Researcher: How does an antibody grip a surface where acids and bases sit close together? The target, an ABM domain-containing protein from Pseudomonadota, offers helices carrying glutamates and arginines, flanked by strands with some hydrophobic side chains.

The target sequence is: MPKLAIIATIDVAPGTRDKVLPLLMAHRTRSLKDEPGTLEFNVLVPRDDAAKLLLHEVYQDEAAFEAHRNAPSIAQFRKESAEFGVKVAGTWCTPAE

The starting Fv is: VH: QVQLVQSGAEVKKPGSSVKVSCKASGYTFTSYTMHWVRQAPGQGLEWMGWINPGNGNAQYNEKFKGRVTITADKSTSTAYMELSSLRSEDTAVYYCARSERGLLYWGQGTTVTVSS VL: DIQMTQSPSSLSASVGDRVTITCKASQNIDNELAWYQQKPGKAPKSLISSASTLQSGVPSRFSGSGSGTDFTLTISSLQPEDFATYFCQQDYQIPYTFGQGTKVEIK

Predicted structure:
Amino acid sequence: MPKLAIIATIDVAPGTRDKVLPLLMAHRTRSLKDEPGTLEFNVLVPRDDAAKLLLHEVYQDEAAFEAHRNAPSIAQFRKESAEFGVKVAGTWCTPAE
Amino acid sequence: QVQLVQSGAEVKKPGSSVKVSCKASGYTFTSYTMHWVRQAPGQGLEWMGWINPGNGNAQYNEKFKGRVTITADKSTSTAYMELSSLRSEDTAVYYCARSERGLLYWGQGTTVTVSS
Amino acid sequence: DIQMTQSPSSLSASVGDRVTITCKASQNIDNELAWYQQKPGKAPKSLISSASTLQSGVPSRFSGSGSGTDFTLTISSLQPEDFATYFCQQDYQIPYTFGQGTKVEIK
């Protein structure tokens, strides 16, 4: 029943954020369209760190997040962004009510 | 509290099948993936596959392709793993494990012995 | 498949020693690595998720670090109950895979 939220930090190689961002936005679009349990997917651009992107994601449950992690869209993003040194670290959260 | 209780030990002949059960309690069964992992005597851990009990979708380690079937019964909160065409190298302890926050929380294990 | 290589495969140590176990992934797995402890005849017990997040009830002498391909489990002051086999596991992509284990023995 409780939804799962992920706050993720994406590190990119210096000077590559403008190349990663469109790929990430396409991934967002595919995930929201194709994955019923992916409820929210917000991409945030830090004003003071040009080598980072932030994500706020909301999933129906833990199983939905596991499905997202193994879906075609994230596989495509990983392939497309591989040359830009993308590294992701996530924090698992329960949305406060 | 979360519990995963597995069926008892089995002794099987080569060429037969085994079906191990895993009864879950203390959490919403359909909200977490259920994994199956085995460990041969004196060996490491080997992931066999997982199921989303909410929709019945399962995925498998290609190593076991065609021999393993993972299912779930929502009405009894029970997951099952069936391994067919058993060989002596399938002798192992078989664990179910619920995934949460990138971690597996394990049942007590079921020993399956395959001998002629 | 992503290969997880642990080192050392075994080590001998005394109570109070600092123990370090490494785990290397054959490709980037971000921080999606877990550590487990297993005693003979028992199911594995979860210690650390997401490379460095200590699980509730796990003593603070355990810590994890690393990202990308290189990860470390550290026990700052080994206790008698810590003699066990330790496994790393990646949960980045299926098939999920484990290291071969590191057996920590009494010297």
């Amino acid at each position: 029943m409780p939804k799962l939220a992920i706050i993720a930090t994406i590190d990119v190689a210096p000077g590559t954020r403008d190349k990663v961002l469109p790929l990430l936005m396409a991934h967002r679009t595919r995930s929201l369209k194709d994955e019923p349990g992916t409820l929210e997917f917000n991409v945030l651009v830090p004003r003071d760190d040009a080598a980072k992107l932030l994500l706020h994601e909301v999933y129906q449950d833990e199983a939905a997040f596991e499905a997202h992690r193994n879906a075609p869209s994230i596989a495509q993003f990983r392939k497309e962004s591989a040359e830009f040194g993308v590294k992701v670290a996530g924090t698992w959260c329960t949305p406060a009510e | 509290q979360v519990q995963l209780v597995q069926s008892g030990a089995e002794v099987k002949k080569p060429g037969s099948s085994v079906k191990v059960s895993c009864k879950a309690s203390g959490y919403t069964f359909t909200s977490y993936t259920m994994h199956w992992v085995r460990q041969a005597p004196g060996q490491g851990l080997e992931w066999m596959g997982w199921i989303n009990p909410g929709n019945g979708n399962a995925q498998y380690n290609e190593k076991f392709k065609g021999r393993v079937t993972i299912t779930a019964d929502k009405s009894t909160s029970t997951a099952y793993m069936e391994l067919s065409s058993l060989r002596s190298e399938d002798t192992a302890v078989y664990y179910c494990a619920r995934s949460e926050r990138g971690l597996l929380y394990w049942g007590q294990g079921t020993t399956v012995t395959v001998s002629s | 498949d992503i290969q997880m290589t642990q080192s050392p495969s075994s080590l001998s140590a005394s109570v109070g020693d600092r123990v370090t176990i490494t785990c290397k992934a054959s490709q980037n797995i971000d921080n999606e690595l877990a550590w487990y402890q297993q005693k003979p005849g028992k199911a594995p017990k979860s210690l650390i998720s997401s490379a460095s997040t200590l699980q509730s009830g796990v003593p603070s002498r355990f810590s994890g670090s690393g990202s990308g391909t290189d990860f470390t489990l550290t026990i700052s002051s080994l206790q008698p109950e810590d003699f066990a086999t330790y496994f790393c596991q990646q949960d980045y992509q299926i098939p999920y895979t484990f290291g071969q284990g590191t057996k920590v023995e009494i010297k």

Modeller: It has to accommodate both charges and replace the hydrogen bonds that polar groups lose on leaving water. All structures and binding outcomes here are computed estimates, and none is measured. Numbering runs sequentially along each chain. Antibody residues carry VH or VL, and unlabelled residues belong to the target. At the start, VH mainly covers D61 to E66, while VL reaches R69, N70, R78 and the strand around V88.

Researcher: The first candidate combines VH R101W in CDR-H3 with VL N31M in CDR-L1. How does it fare?

Modeller: It is a far poorer predicted binder. Originally, VH R101 lies against W92 and hydrogen-bonds to E62 through its backbone, while VL N31 rests on A89. The candidate has no reliable docked structure, so the new contacts are unknown and neither substitution can be singled out.

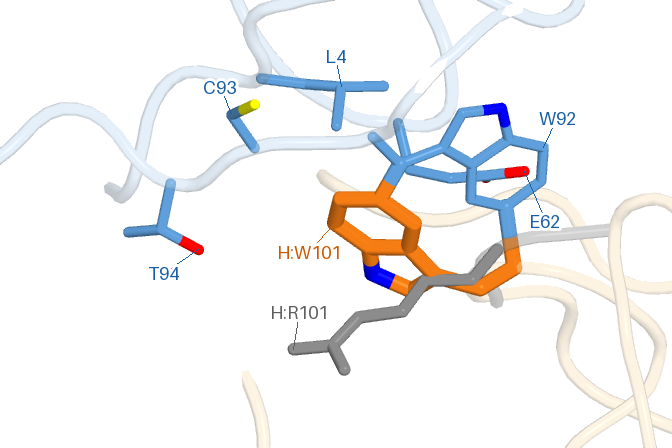
VH R101W near target L4, E62 and W92, with the old side chain gray, the new one orange and target residues blue. These views use one predicted model apiece and draw its polar contacts as dashes; the text follows the consensus of the predictions, so the two can differ.

Researcher: What about VH T28S in CDR-H1 with VL Y96V in CDR-L3?

Modeller: The pair is expected to reduce affinity. VH T28 only grazes M1, whereas VL Y96 sits against E66 and hydrogen-bonds to E66 and N70. Valine cannot make those side-chain bonds, but with the candidate's placement uncertain, the cause stays open.

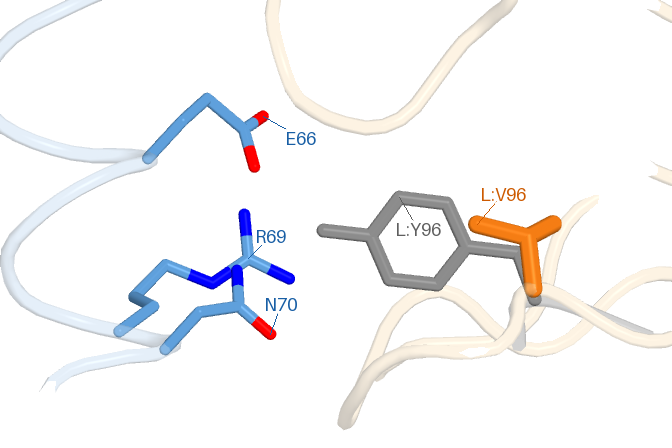
VL Y96V with target E66, R69 and N70.

Researcher: And VL N31R together with VL I94H in CDR-L3?

Modeller: These are predicted to strengthen binding, and the candidate becomes the parent sequence. VL H94 keeps isoleucine's backbone bond and packing with N70 and adds hydrogen bonds to E66 and N70. VL R31 only brushes A89. Elsewhere, VH H35 gains a bond to E66 and VH T28 settles against M1, while VL Y96 loses its N70 bond and E66 packing. The polar ring may suit these polar neighbours, but the credit belongs to the pair.

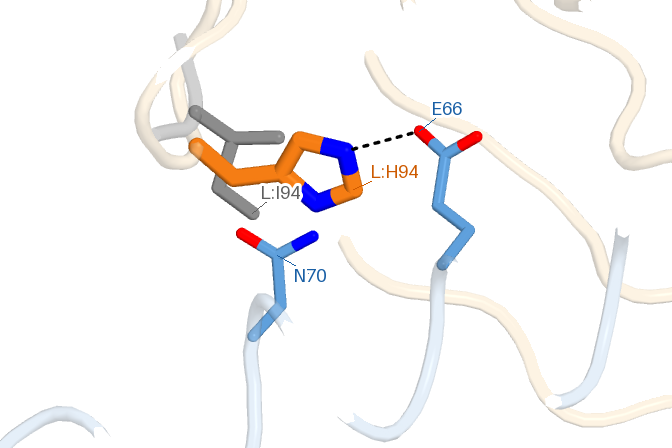
VL I94H with target E66 and N70.

Researcher: What follows from VL D91F and VL Q93N, both in CDR-L3?

Modeller: This is a better predicted binder, so both substitutions join the parent sequence. VL F91 gives up aspartate's salt bridge to R69 but keeps the backbone hydrogen bond. VL N93 hydrogen-bonds to R78, which glutamine hardly reached. Perhaps the shorter amide is better placed, and VL E32, which also pairs with R69, supplies enough negative charge there.

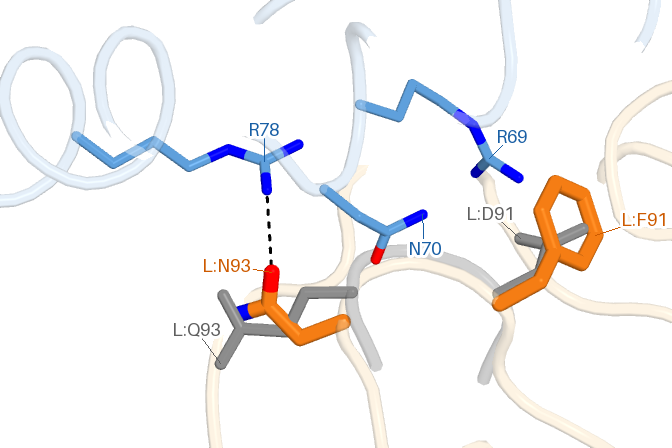
VL D91F and VL Q93N with target R69, N70 and R78.

Researcher: Does VH T28D alone make a difference?

Modeller: Predicted affinity is about the same, and the parent sequence stays. Aspartate lies against M1 as threonine does, and the added charge finds no salt-bridge partner.

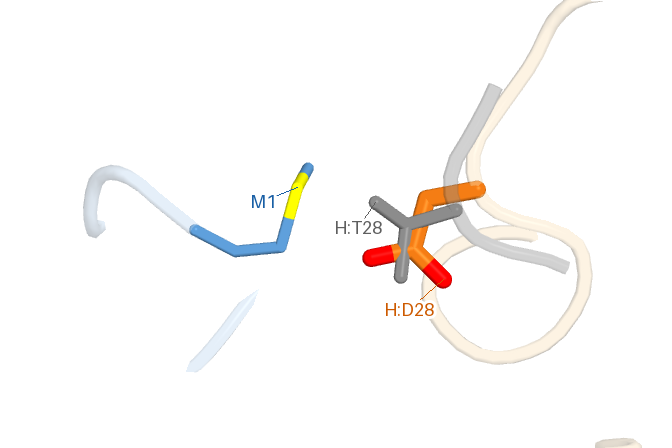
VH T28D beside target M1.

Researcher: How about VH H35N in CDR-H1?

Modeller: It leaves predicted binding essentially unchanged and is not kept. Histidine hydrogen-bonds to E66, while asparagine makes no consistent target contact. That bond appears dispensable, possibly because E66 has other partners.

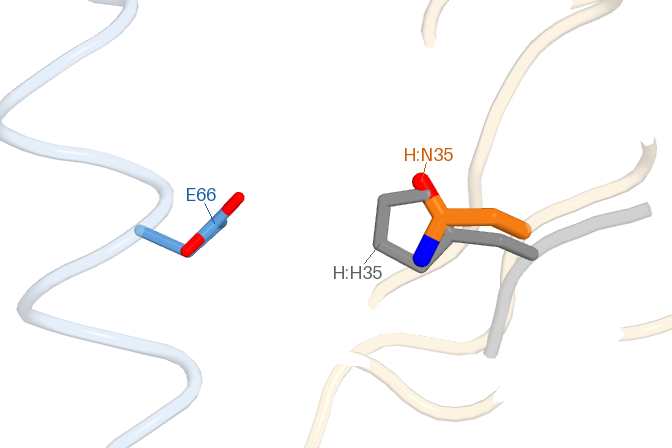
VH H35N near target E66.

Researcher: Suppose VL E32M in CDR-L1 is paired with VL F91Y.

Modeller: That is predicted to weaken binding. Methionine touches R69 but cannot replace the salt bridge from VL E32, and VL Y91 loses the backbone bond to R69. VL Y92 also loses its hydrogen bonds to R78, and VL D30 slips off V88. Leaving R69 without an acidic partner is a plausible cost, though the tyrosine could contribute.

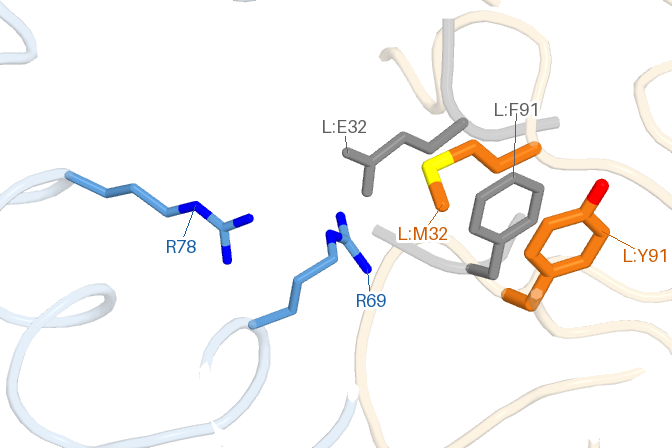
VL E32M and VL F91Y with target R69 and R78.

Researcher: What happens with VH G102R in CDR-H3 and VL Y92S in CDR-L3?

Modeller: Affinity is expected to fall sharply. In the parent sequence, VH G102 skims E62 and E66, while VL Y92 lies against R78 and hydrogen-bonds to it. No dependable binding geometry emerges for the candidate. Serine removes a broad aromatic surface and arginine adds bulk where glycine had none, so either might be responsible.

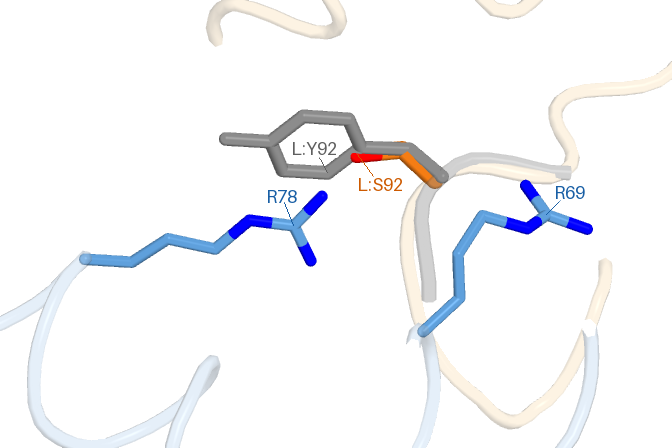
VL Y92S, laid onto the parent sequence's pose, with target R69 and R78.

Researcher: And the single substitution VH S31L in CDR-H1?

Modeller: It is predicted to weaken binding greatly. VH S31 touches M1 and D61, and its backbone hydrogen-bonds to the backbone of E62 and A63. Leucine still touches M1 and D61, but those bonds disappear, as does the packing of VH T28 on M1. The larger side chain probably keeps the loop from approaching the helix closely enough.

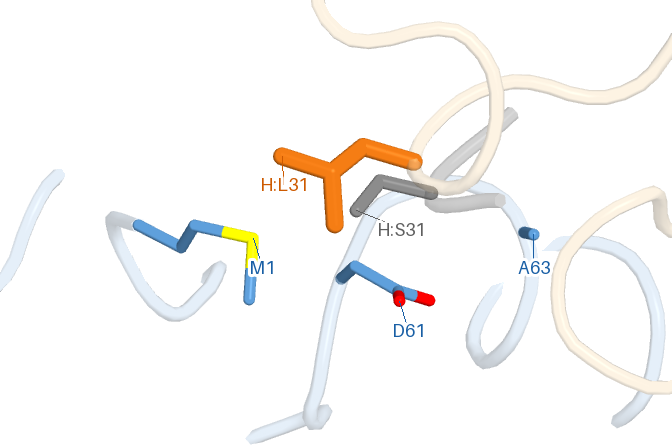
VH S31L with target M1, D61 and A63.

Researcher: How do VL D30S and VL E32F in CDR-L1 compare?

Modeller: They make a much poorer predicted binder. VL S30 scarcely reaches V88, where aspartate packs, and VL F32 rests against R69 without a salt bridge. As with methionine, nonpolar contact seems an inadequate replacement for the acid, although neither candidate isolates that substitution.

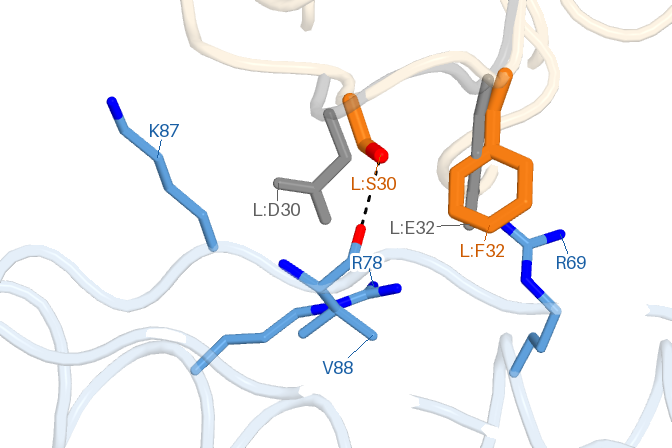
VL D30S and VL E32F with target R69, R78, K87 and V88.

Researcher: What of VH R101F with VH G102D?

Modeller: Expected affinity hardly moves, so the parent sequence stands. VH F101 retains the W92 contact and backbone bond to E62, adding packing with L4 and E62 and a backbone bond to R69. VH D102 forms a salt bridge with R69, and VL Y96 regains its N70 bond. The richer contacts do not explain the flat outcome, though burying an acid near E62 and E66 might offset them.

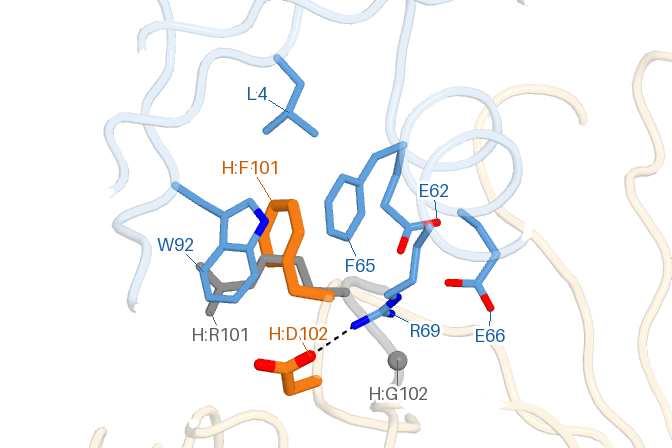
VH R101F and VH G102D with target L4, E62, F65, E66, R69 and W92.

Researcher: Consider VH T30S in CDR-H1 with VL Y96L.

Modeller: Predicted binding is comparable, and neither is carried forward. VH position 30 stays marginal, near D61. VL L96 loses tyrosine's hydrogen bond to E66, while VL F91 now packs against E66, perhaps compensating. The tyrosine is therefore replaceable in this setting, which cautions against blaming the earlier valine result on a missing hydroxyl alone.

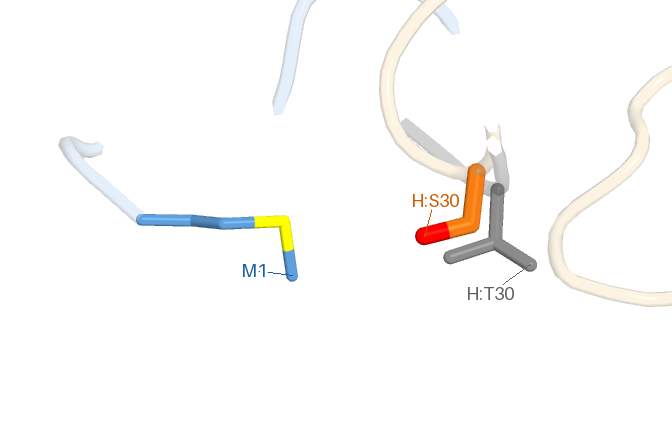
VH T30S near target M1.

Researcher: What is the effect of VH S31G with VL S50N in CDR-L2?

Modeller: There is little change in predicted affinity, and the parent sequence remains. VH G31 loses the packing with M1 and D61 but preserves the backbone bonds to E62 and A63. VL N50, like serine, only grazes W92. Leucine at VH position 31 kept the packing and lost the bonds, so the bonds seem to matter more.

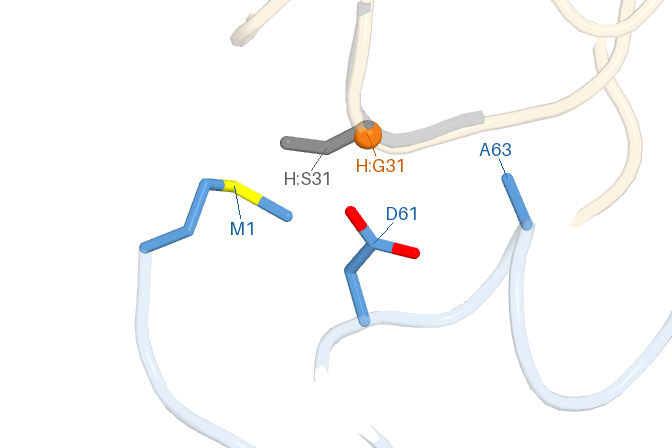
VH S31G with target M1, D61 and A63.

Researcher: How does VH Y32H in CDR-H1 fare alongside VH R101V?

Modeller: The combination is expected to reduce affinity substantially. Tyrosine lies against M1 and E62, whereas VH H32 only brushes E62. VH V101 still meets W92 but loses the backbone bond to E62. VH S31 also loses its backbone bonds to the helix. New bonds to E62 from VH T33 and VH S99 suggest a shifted fit that fails to compensate.

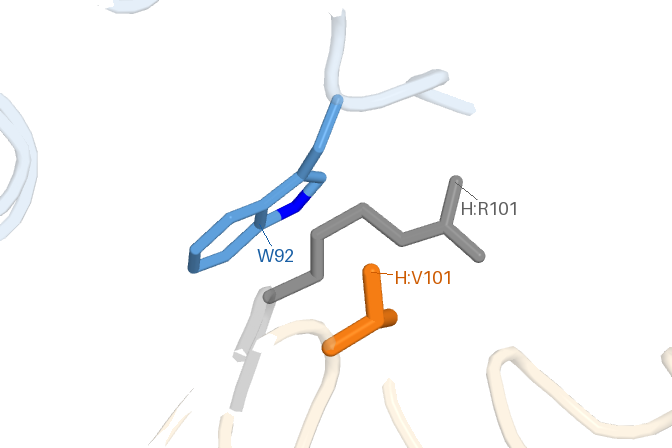
VH R101V beside target W92, with the old binder laid onto the new pose.

Researcher: And VL N28H in CDR-L1 with VL Y92T?

Modeller: This candidate is a poorer predicted binder. VL position 28 stays peripheral, grazing K87 instead of V86. VL T92 abandons tyrosine's packing and hydrogen bonds with R78 for a backbone bond to R69. Further off, VH S31 loses its bond to E62 and VL D30 moves from V88 to A89. Losing the aromatic partner of R78 is the likelier cause, consistent with the serine candidate.

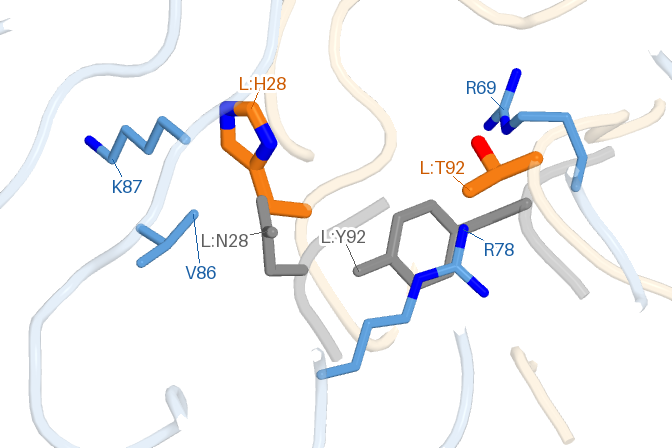
VL Y92T and VL N28H with target R69, R78, V86 and K87.

Researcher: What do VH S31E and VH Y32K do together?

Modeller: They are predicted to weaken binding severely. VH K32 gains a salt bridge with E62 but gives up tyrosine's contact with M1. VH E31 keeps the backbone bond to A63 while losing the one to E62, along with the D61 packing. A longer, acidic side chain probably fits badly beside these target acids, and the new charge pair does not rescue the candidate.

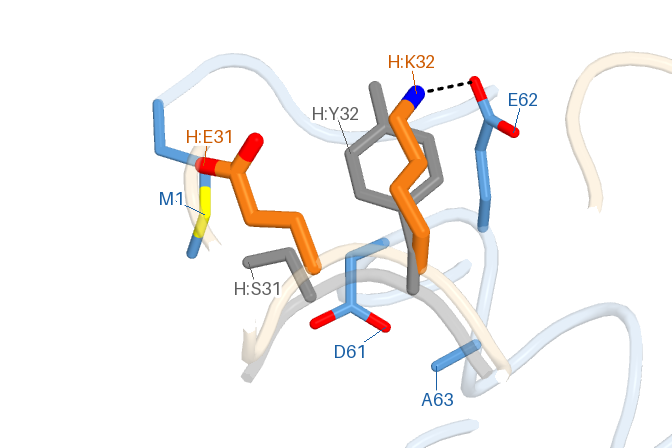
VH S31E and VH Y32K with target M1, D61, E62 and A63.

Researcher: What about VL H94A by itself?

Modeller: It is expected to enhance affinity and becomes the parent sequence. Histidine packs against N70 and hydrogen-bonds to it, while alanine binds N70 only through its backbone. VL Y96 recovers its own bond to N70, though VH S31 loses touch with M1. A small side chain may let the loop settle better, so histidine's polar ring is evidently not required.

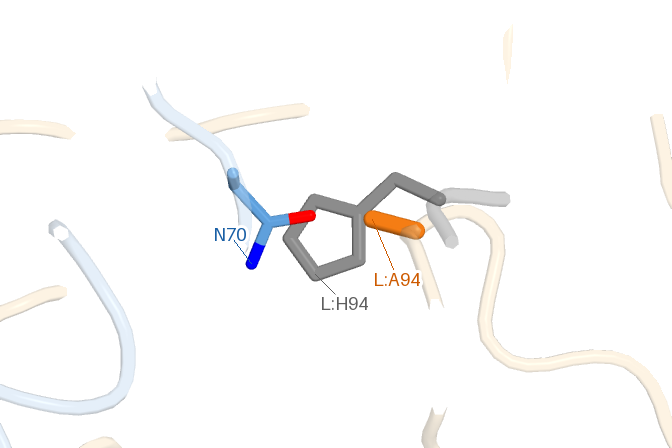
VL H94A beside target N70.

Researcher: Which design comes out best overall?

Modeller: That alanine candidate, a far better predicted binder than the start, although its modelled interface is only moderately certain. It carries VL N31R, VL D91F, VL Q93N and VL I94A, with VH unchanged.

Its sequence is: VH: QVQLVQSGAEVKKPGSSVKVSCKASGYTFTSYTMHWVRQAPGQGLEWMGWINPGNGNAQYNEKFKGRVTITADKSTSTAYMELSSLRSEDTAVYYCARSERGLLYWGQGTTVTVSS VL: DIQMTQSPSSLSASVGDRVTITCKASQNIDRELAWYQQKPGKAPKSLISSASTLQSGVPSRFSGSGSGTDFTLTISSLQPEDFATYFCQQFYNAPYTFGQGTKVEIK

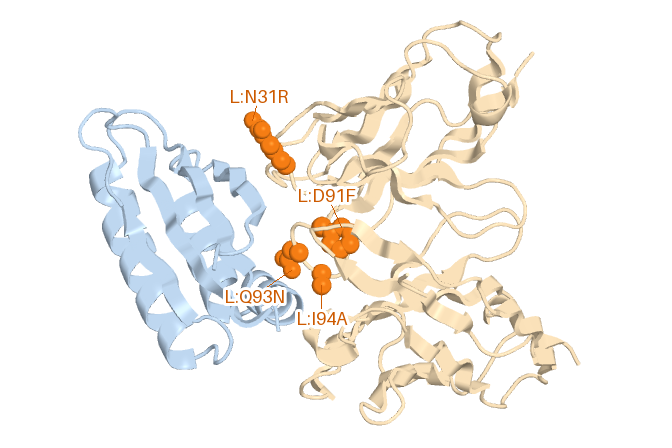
The whole final complex, with the target pale blue, the binder pale orange and side chains that differ from the start as orange spheres.

Researcher: So what does this target want from a binder?

Modeller: The predictions favor close backbone contact with the helix running from E62 to N70. That means serine or glycine at VH position 31, facing E62 and A63, and alanine at VL position 94, facing N70. With less certainty, since the evidence comes from paired substitutions, they favor acidic VL E32 against R69, aromatic VL Y92 against R78, and VL F91 together with VL N93. VH Y32 and VH R101 cover E62 and W92, with phenylalanine tolerated at VH position 101 alongside VH D102. VH T33, VH W50 and VL Y96 surround E66, and VL D30 holds V88.

They disfavor bulk at VH position 31, a nonpolar replacement for VL E32 and a small residue at VL position 92. Extra salt bridges alone bring no assured gain in predicted affinity, especially when backbone hydrogen bonds are lost to make them.